Redesigning a minibinder for a winged helix-turn-helix regulator

The target is a winged helix-turn-helix transcriptional regulator from Actinomycetota, possibly one domain of it: MPVQHSASLAVPAAQPRGDQCPIDRTLGVVGSRPALLLLREAFYGARRFDDLARGVGVSDAVAAQRLKELVAAGVLEKEPYQEPGQRTRHEYVLTEAGHELLPVVLGLLAWGERHAAGARTSITASHADCGAPVEPVLMCAEGHRVAEDDVLVTAARRQPARQSAR

We start from this 82-residue minibinder: QTPEMRAENRAVMGEQIAEFEENIAFLSENGVDVSDLEAMLARIQAIYNESPDGAESKGDFLDFQDESDALEEAVEAAKAAQ

Predicted complex (target, then binder):
Amino acid sequence: MPVQHSASLAVPAAQPRGDQCPIDRTLGVVGSRPALLLLREAFYGARRFDDLARGVGVSDAVAAQRLKELVAAGVLEKEPYQEPGQRTRHEYVLTEAGHELLPVVLGLLAWGERHAAGARTSITASHADCGAPVEPVLMCAEGHRVAEDDVLVTAARRQPARQSAR
Amino acid sequence: QTPEMRAENRAVMGEQIAEFEENIAFLSENGVDVSDLEAMLARIQAIYNESPDGAESKGDFLDFQDESDALEEAVEAAKAAQ
Repeated sequence: MPVQHSASLAVPAAQPRGDQCPIDRTLGVVGSRPALLLLREAFYGARRFDDLARGVGVSDAVAAQRLKELVAAGVLEKEPYQEPGQRTRHEYVLTEAGHELLPVVLGLLAWGERHAAGARTSITASHADCGAPVEPVLMCAEGHRVAEDDVLVTAARRQPARQSAR
Repeated sequence: QTPEMRAENRAVMGEQIAEFEENIAFLSENGVDVSDLEAMLARIQAIYNESPDGAESKGDFLDFQDESDALEEAVEAAKAAQ
């Protein structure tokens, strides 16, 4: 059953919905293949540049640029480390905002396992305590599990844009 | 890394150096003492020149990125002090 749409939502859109859409702005941060795969590697526990880059399989220049963008957007932050006799280097650590992207990454994993041509299950996500598979689900703010046909999409009243640096 | 990836690394590094040269020239034209910035760029250039076929080791690439991040920060600070 499809998502519900209120009368306030233009369906179909009469024009582009604009670049202030939160989905669009999020894609500006993580909407490239290397960026999402670097985020995946961070969730899998990679912290150092060479481990992150190797897990994705892109050039060092591509990895460096995407990591810089993820840091600038507040998804990752750099933490210094230094091994004895070595130059100070940096590790990349998920921020609180970065951790909030886990359901997106797990959503991609779950969808790919079921639907993506050529996908193979080699890494799984499970509840550490009971062992059951973890999948993202829709929950409303009141704690109800929400089916797709119980989702209502509405055009919202205009609100001030979010301030940077929050 | 593949030969294509190493060539990409070197092309990107060259573009970063060119951008720094432009920023430093702009600051110098506006009366900023850029001598510290020029010294930082010289170190970056030296790393780049020592790896003519791209970054031959991970350490060389990381050194280049670390020095470039420091120079970028210093350039931005000099711009803000204008």

Let's look at the site. The binder's first helix lies against the target's Val58 through Ala61. Its third helix crosses the target's Phe49 and Ala64, with acidic Asp50 and Asp60 on one side and basic Lys68, Lys78, Arg87 and Arg89 on the other. Every structure and binding outcome here is computed, not measured. Each variant is built on and compared with the best design so far, which I'll call the baseline.

1. We swap Met5 to Gln and Lys58 to Phe. In helix 1, Met5 rests on the target's Val58 and Ser59; in helix 3, Lys58 touches the target's Phe49 and Asp50 and forms a salt bridge with Asp60. The predicted effect on binding is unfavorable. No reliable complex emerges. Losing either a nonpolar contact or a positive charge beside acids could be responsible.

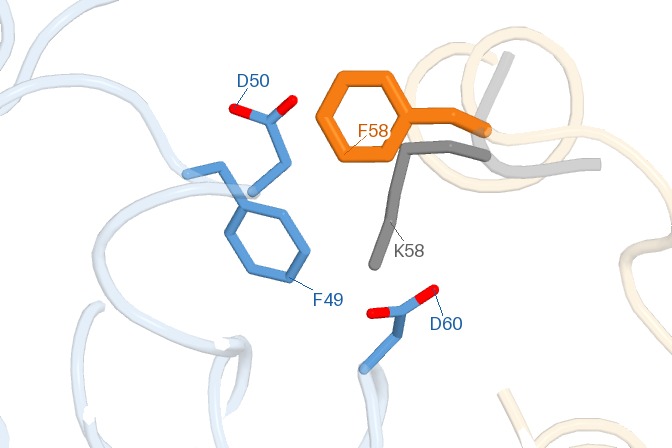
Lys58 to Phe near the target's Phe49, Asp50 and Asp60, with the old side chain gray, the new one orange and target residues blue. Throughout, dashed lines are the polar contacts of just the one model drawn; a bond that most other predictions lack is treated as absent in the text.

2. Next come Asp63 to Tyr and Glu72 to Trp, both in helix 3. Asp63 pairs with the target's Arg87 and Arg89, and Glu72 with its Lys68. Predicted affinity decreases against the baseline. The model cannot place this binder with confidence. Bulky aromatics probably substitute poorly for acids facing positive charges, though we can't separate the swaps.

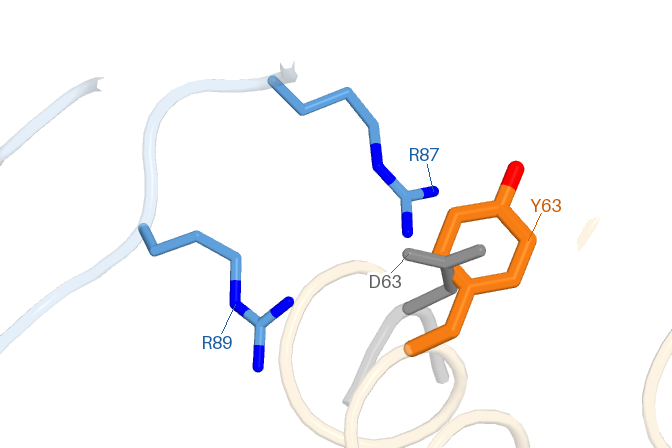
Asp63 to Tyr beside the target's Arg87 and Arg89.

3. Now we swap Asp63 to Thr alone, again changing the partner of the target's Arg87 and Arg89. Modelled recognition of the target is about equal to the baseline's. Thr63 hydrogen-bonds to Arg89, so a small polar group can apparently stand in for the charge. With no gain, we keep Asp63.

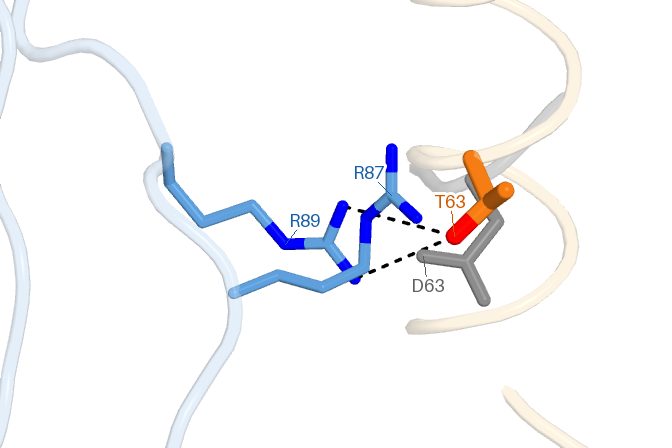
Asp63 to Thr with the target's Arg87 and Arg89.

4. Here we swap Asp69 to Trp and Glu72 to Asp. These helix 3 acids form salt bridges with the target's Lys78 and Lys68, respectively. With both introduced, predicted binding improves. Trp69 lies against the target's Lys68, Val71 and Lys78, while Asp72 preserves the bridge to Lys68. Lysines have long hydrocarbon stems, and covering them with a broad ring may outweigh the lost charge pair. Both swaps enter the baseline.

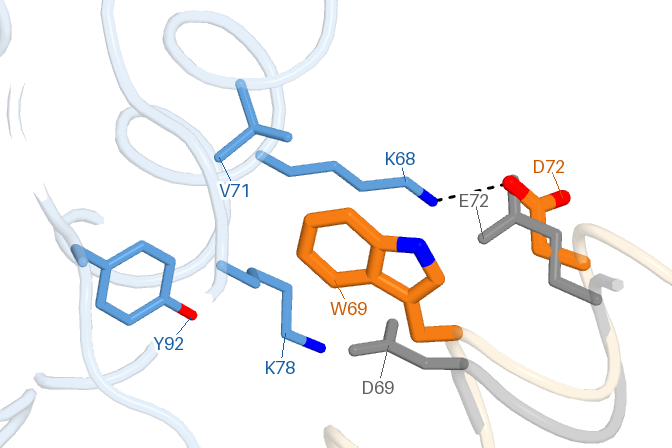
Asp69 to Trp and Glu72 to Asp among the target's Lys68, Val71, Lys78 and Tyr92.

5. Take Leu62 to Glu, where the helix 3 leucine sits against the target's Phe49 and Arg89. The model expects binding to fall. Glu62 still touches Phe49 and forms a salt bridge with Arg89, but it also approaches the target's negative Asp50. Meanwhile the binder's Asp66 switches from Arg89 to Lys78, and its Lys58 loses the bridge to Asp60. Repulsion and displaced partners probably cost more than the new pair supplies.

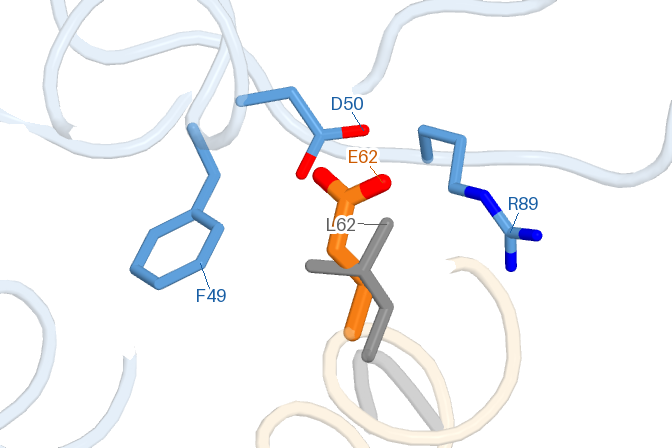
Leu62 to Glu near the target's Phe49, Asp50 and Arg89.

6. We return to the acid bridging the target's Arg87 and Arg89, with Asp63 to Leu. I'd call this a heavy loser for predicted binding. We get no trustworthy bound structure. Leucine offers the arginines neither a charge nor the hydrogen bond that threonine does, which suggests this position needs a polar partner for them.

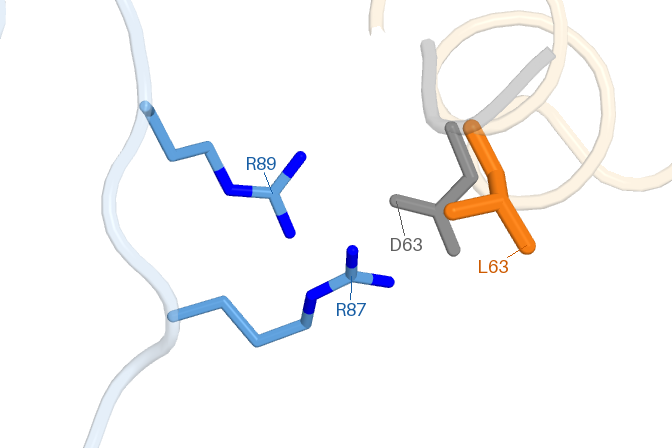
Asp63 to Leu facing the target's Arg87 and Arg89.

7. Our next swap is Glu67 to Asp in helix 3. Glu67 pairs with the target's Arg87 in the starting design, but has no steady contact in the current baseline. The computed effect on binding is favorable. Asp67 makes the salt bridge to Arg87, perhaps because its shorter, less flexible side chain holds the charge in place. We carry it forward.

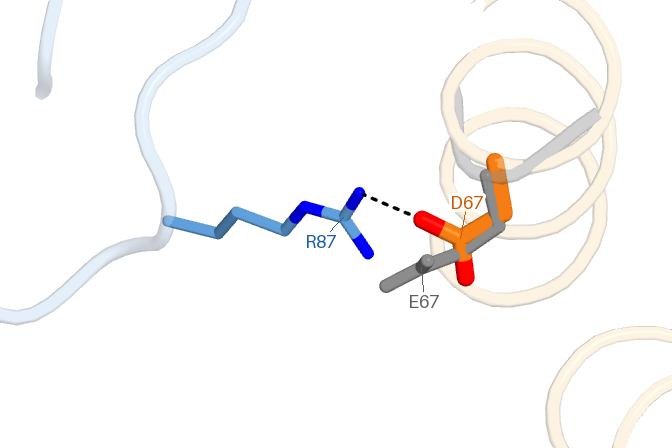
Glu67 to Asp next to the target's Arg87.

8. We combine Glu8 to Ala with Asp67 to Glu. Glu8, in helix 1, hydrogen-bonds to the target's Ser59, and Asp67 pairs with its Arg87. Predicted affinity drops sharply, and the binder's placement becomes uncertain. We have both removed a hydrogen-bonding group and reversed the previous gain, so we can't assign the whole drop to Ala8.

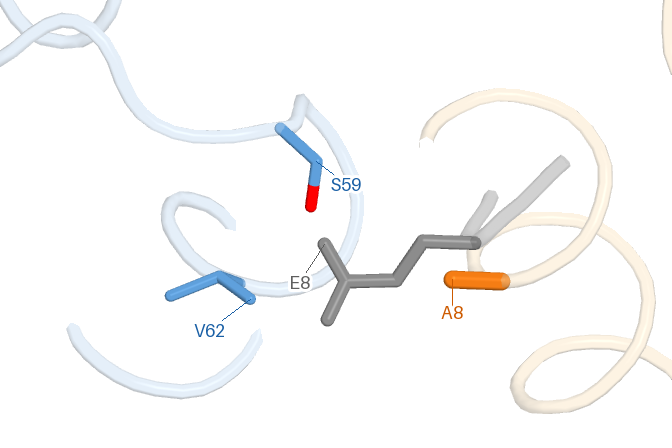
Glu8 to Ala near the target's Ser59 and Val62.

9. At the binder's amino terminus, we swap Gln1 to Met. Gln1 rests on the target's Asp60 and hydrogen-bonds to both its side chain and its backbone. Modelled recognition is poorer than in the baseline. Met1 lies on the target's Ser59 instead. Its side chain cannot donate hydrogen bonds, which likely explains the loss.

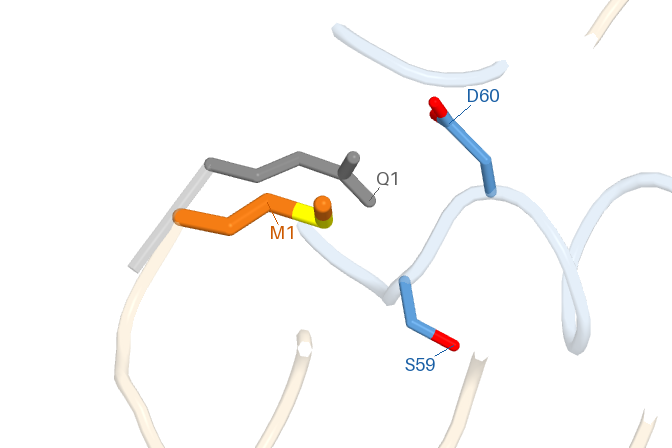
Gln1 to Met beside the target's Ser59 and Asp60.

10. Now consider Asn9 to Pro with Gly59 to Ala. Asn9, in helix 1, hydrogen-bonds to the target's backbone at Asp60 and Ala61; the backbone of Gly59, in helix 3, bonds to the target's Arg89. With these in place, predicted binding declines steeply. No dependable docking remains. Proline lacks asparagine's side-chain amide and tends to disrupt helices, making it my suspect, although Ala59 may contribute.

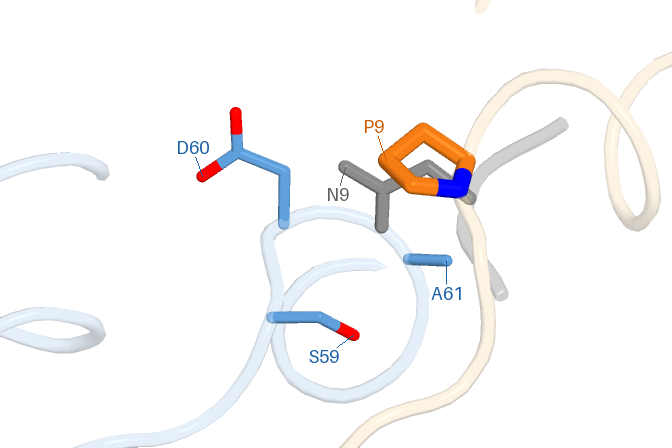
Asn9 to Pro by the target's Ser59, Asp60 and Ala61.

11. We try Asn9 to Lys and Lys58 to Glu. Asn9 bonds to the target's backbone at Asp60 and Ala61, while Lys58 now pairs with both Asp50 and Asp60 of the target. The model expects binding to fall a long way. Lys9 gains a salt bridge to Asp60, but the backbone bonds vanish, Glu58 puts negative charge beside Asp50, and the binder's Gln1 loses part of its hold on Asp60. Lost hydrogen bonds and repulsion plausibly both matter.

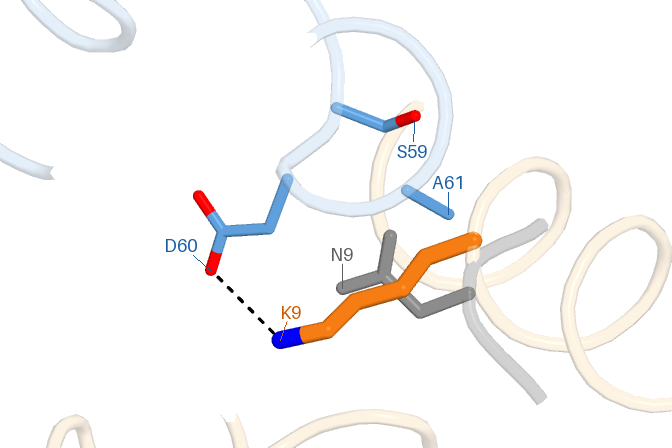
Asn9 to Lys near the target's Ser59, Asp60 and Ala61.

12. Next is Gly59 to Gln, at the residue whose backbone hydrogen-bonds to the target's Arg89. I'd call it neutral for predicted binding. That bond disappears, Gln59 only grazes the target's Gln86 and Arg89, and the binder's Glu8 picks up contact with the target's Val62. There seems to be room for a side chain here, but little to gain. Gly59 stays.

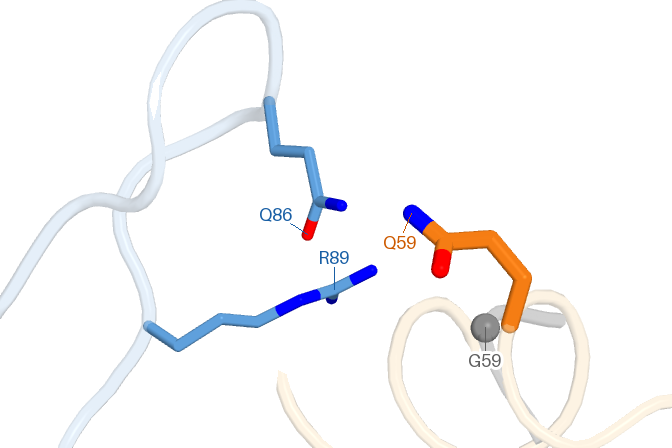
Gly59 to Gln with the target's Gln86 and Arg89.

13. We swap Gln65 to Met in helix 3, where the glutamine rests on the target's Ala64. For binding, the prediction is favorable. Met65 keeps that contact and reaches the target's Phe49 and Tyr92. Elsewhere, the binder's Glu8 settles against Ser59 and Val62, and its Lys58 loses the bridge to Asp60. A flexible nonpolar chain probably suits this aromatic patch better than an amide does. Met65 joins the baseline.

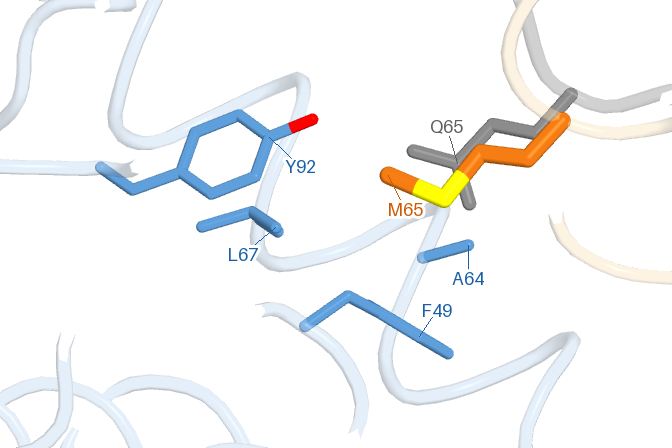
Gln65 to Met among the target's Phe49, Ala64, Leu67 and Tyr92.

14. Back in helix 1, we swap Met5 to Leu. The methionine now spans the target's Gly57, Val58 and Ser59. Predicted affinity is maintained. Leu5 touches only Val58, but the binder's Glu8 and Asn9 add contacts with Ser59, while its Gln1 loses the bond to Asp60's backbone. These shifts may roughly cancel, and the baseline is unchanged.

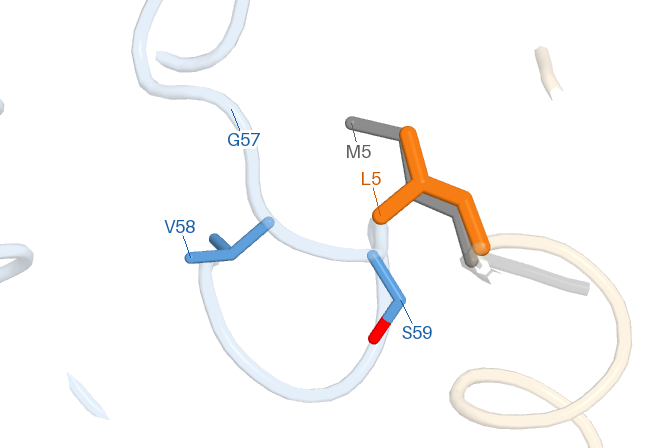
Met5 to Leu along the target's Gly57, Val58 and Ser59.

15. In helix 2 we swap Asn49 to Asp, at a position with no lasting target contact. Modelled recognition matches the baseline's. Asp49 makes no steady contact either, so its charge is presumably too remote to matter. We leave Asn49 in place.

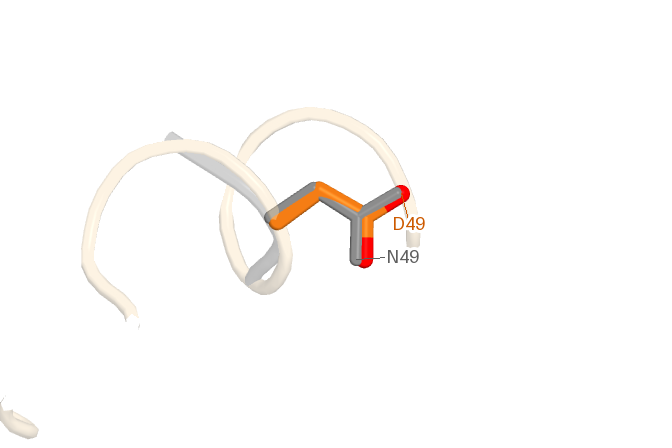
Asn49 to Asp, with no target residue close enough to be drawn.

16. Now we swap Asp72 to Glu, where the aspartate lies against the target's Lys68 and forms a salt bridge with it. Predicted binding holds steady. Glu72 makes the same contacts, so either acid seems to serve, and we keep Asp72. This also points to Trp69 as the likely source of the gain in variant 4.

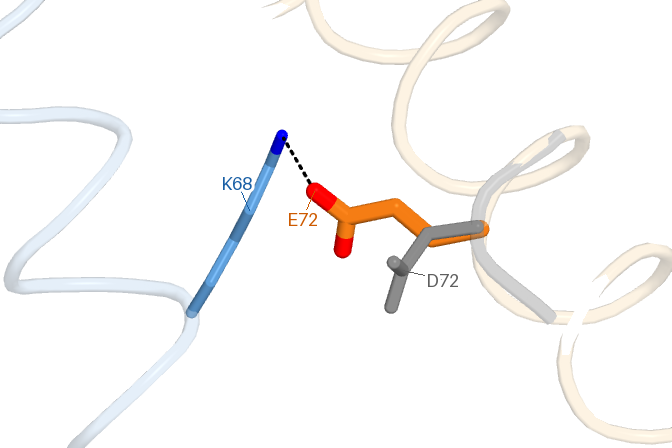
Asp72 to Glu beside the target's Lys68.

17. We swap Asn9 to Ala alone, changing the side chain that hydrogen-bonds to the target's backbone at Asp60 and Ala61. The model expects binding to fall. Ala9 merely brushes the target's Ser59 and Ala61. The binder's Glu8 also loses its hold on Ser59, and its Gln1 loses the bond to Asp60's backbone. Since alanine suits helices well, the likely cause is the missing amide, which seems to steady this whole stretch.

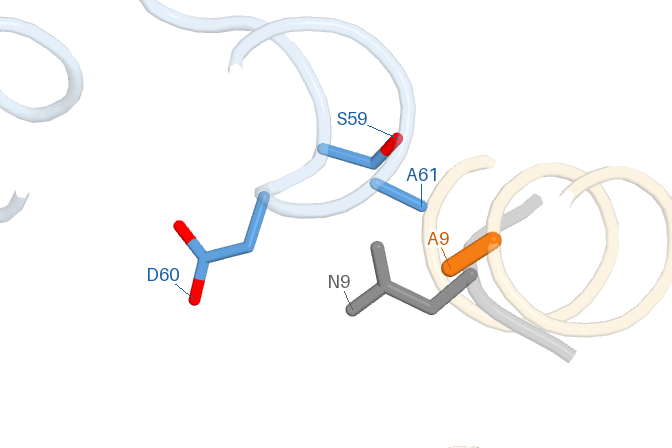
Asn9 to Ala by the target's Ser59, Asp60 and Ala61.

18. We pair Met5 to Leu with Glu56 to Pro. Met5 covers the target's Gly57 through Ser59, while Glu56, in the loop before helix 3, has no steady target contact. I'd call the pair a winner for predicted binding. The contacts shift just as in variant 14, and Pro56 gains none. Because Leu5 alone is neutral, the benefit seems to need Pro56, by itself or with Leu5. The contacts don't explain it, though proline might stiffen the loop. We keep both.

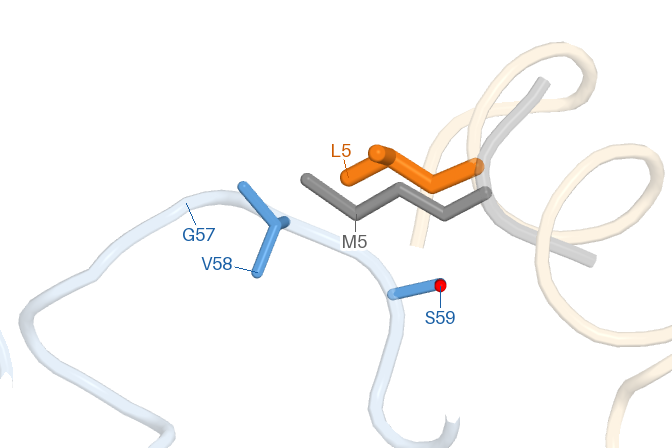
Met5 to Leu against the target's Gly57, Val58 and Ser59.

The best design overall is variant 18, carrying Leu5, Pro56, Met65, Asp67, Trp69 and Asp72. It is predicted to bind far better than the start, with a confidently modelled interface.

Here is its sequence: QTPELRAENRAVMGEQIAEFEENIAFLSENGVDVSDLEAMLARIQAIYNESPDGAPSKGDFLDFMDDSWALDEAVEAAKAAQ

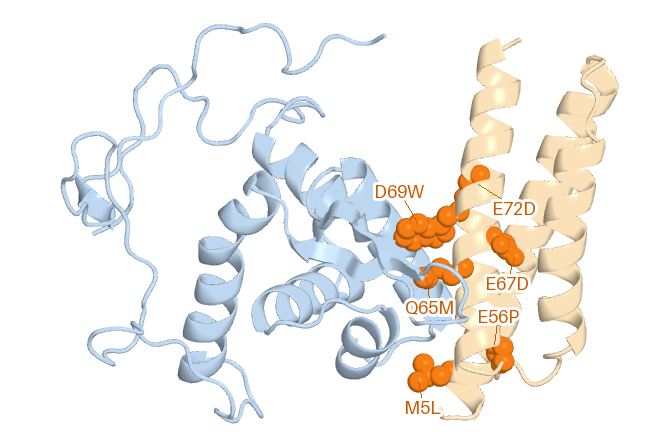
The whole final complex, with the target pale blue, the binder pale orange and side chains that differ from the start as orange spheres.

So what does this target want? The predictions favor a nonpolar core on the binder's third helix. Leu62 and Met65 cover the target's Phe49, as does Phe61, which we never vary. Trp69 ends up against the target's Leu67, Lys68, Lys78 and Tyr92.

Around that core, they favor matched charges. The binder's Asp63, Asp66 and Asp67 meet the target's Arg87 and Arg89; threonine is tolerated at 63, and aspartate beats glutamate at 67. Either acid at 72 serves the target's Lys68. The binder's Lys58 complements the target's Asp50, though we never swap it alone.

On the first helix, they favor Asn9 bonding to the target's backbone, Glu8 engaging its Ser59, and leucine or methionine at 5 against its Val58. At the binder's terminus, glutamine beats methionine, although its contacts do not persist in the final model. Proline at 56 appears to help indirectly, at least alongside Leu5.

They argue against placing acids near the target's Asp50, putting a greasy side chain at binder position 63, or giving up the amide of Asn9. And a new salt bridge is not enough by itself: check what the swap displaces and which charges sit next door.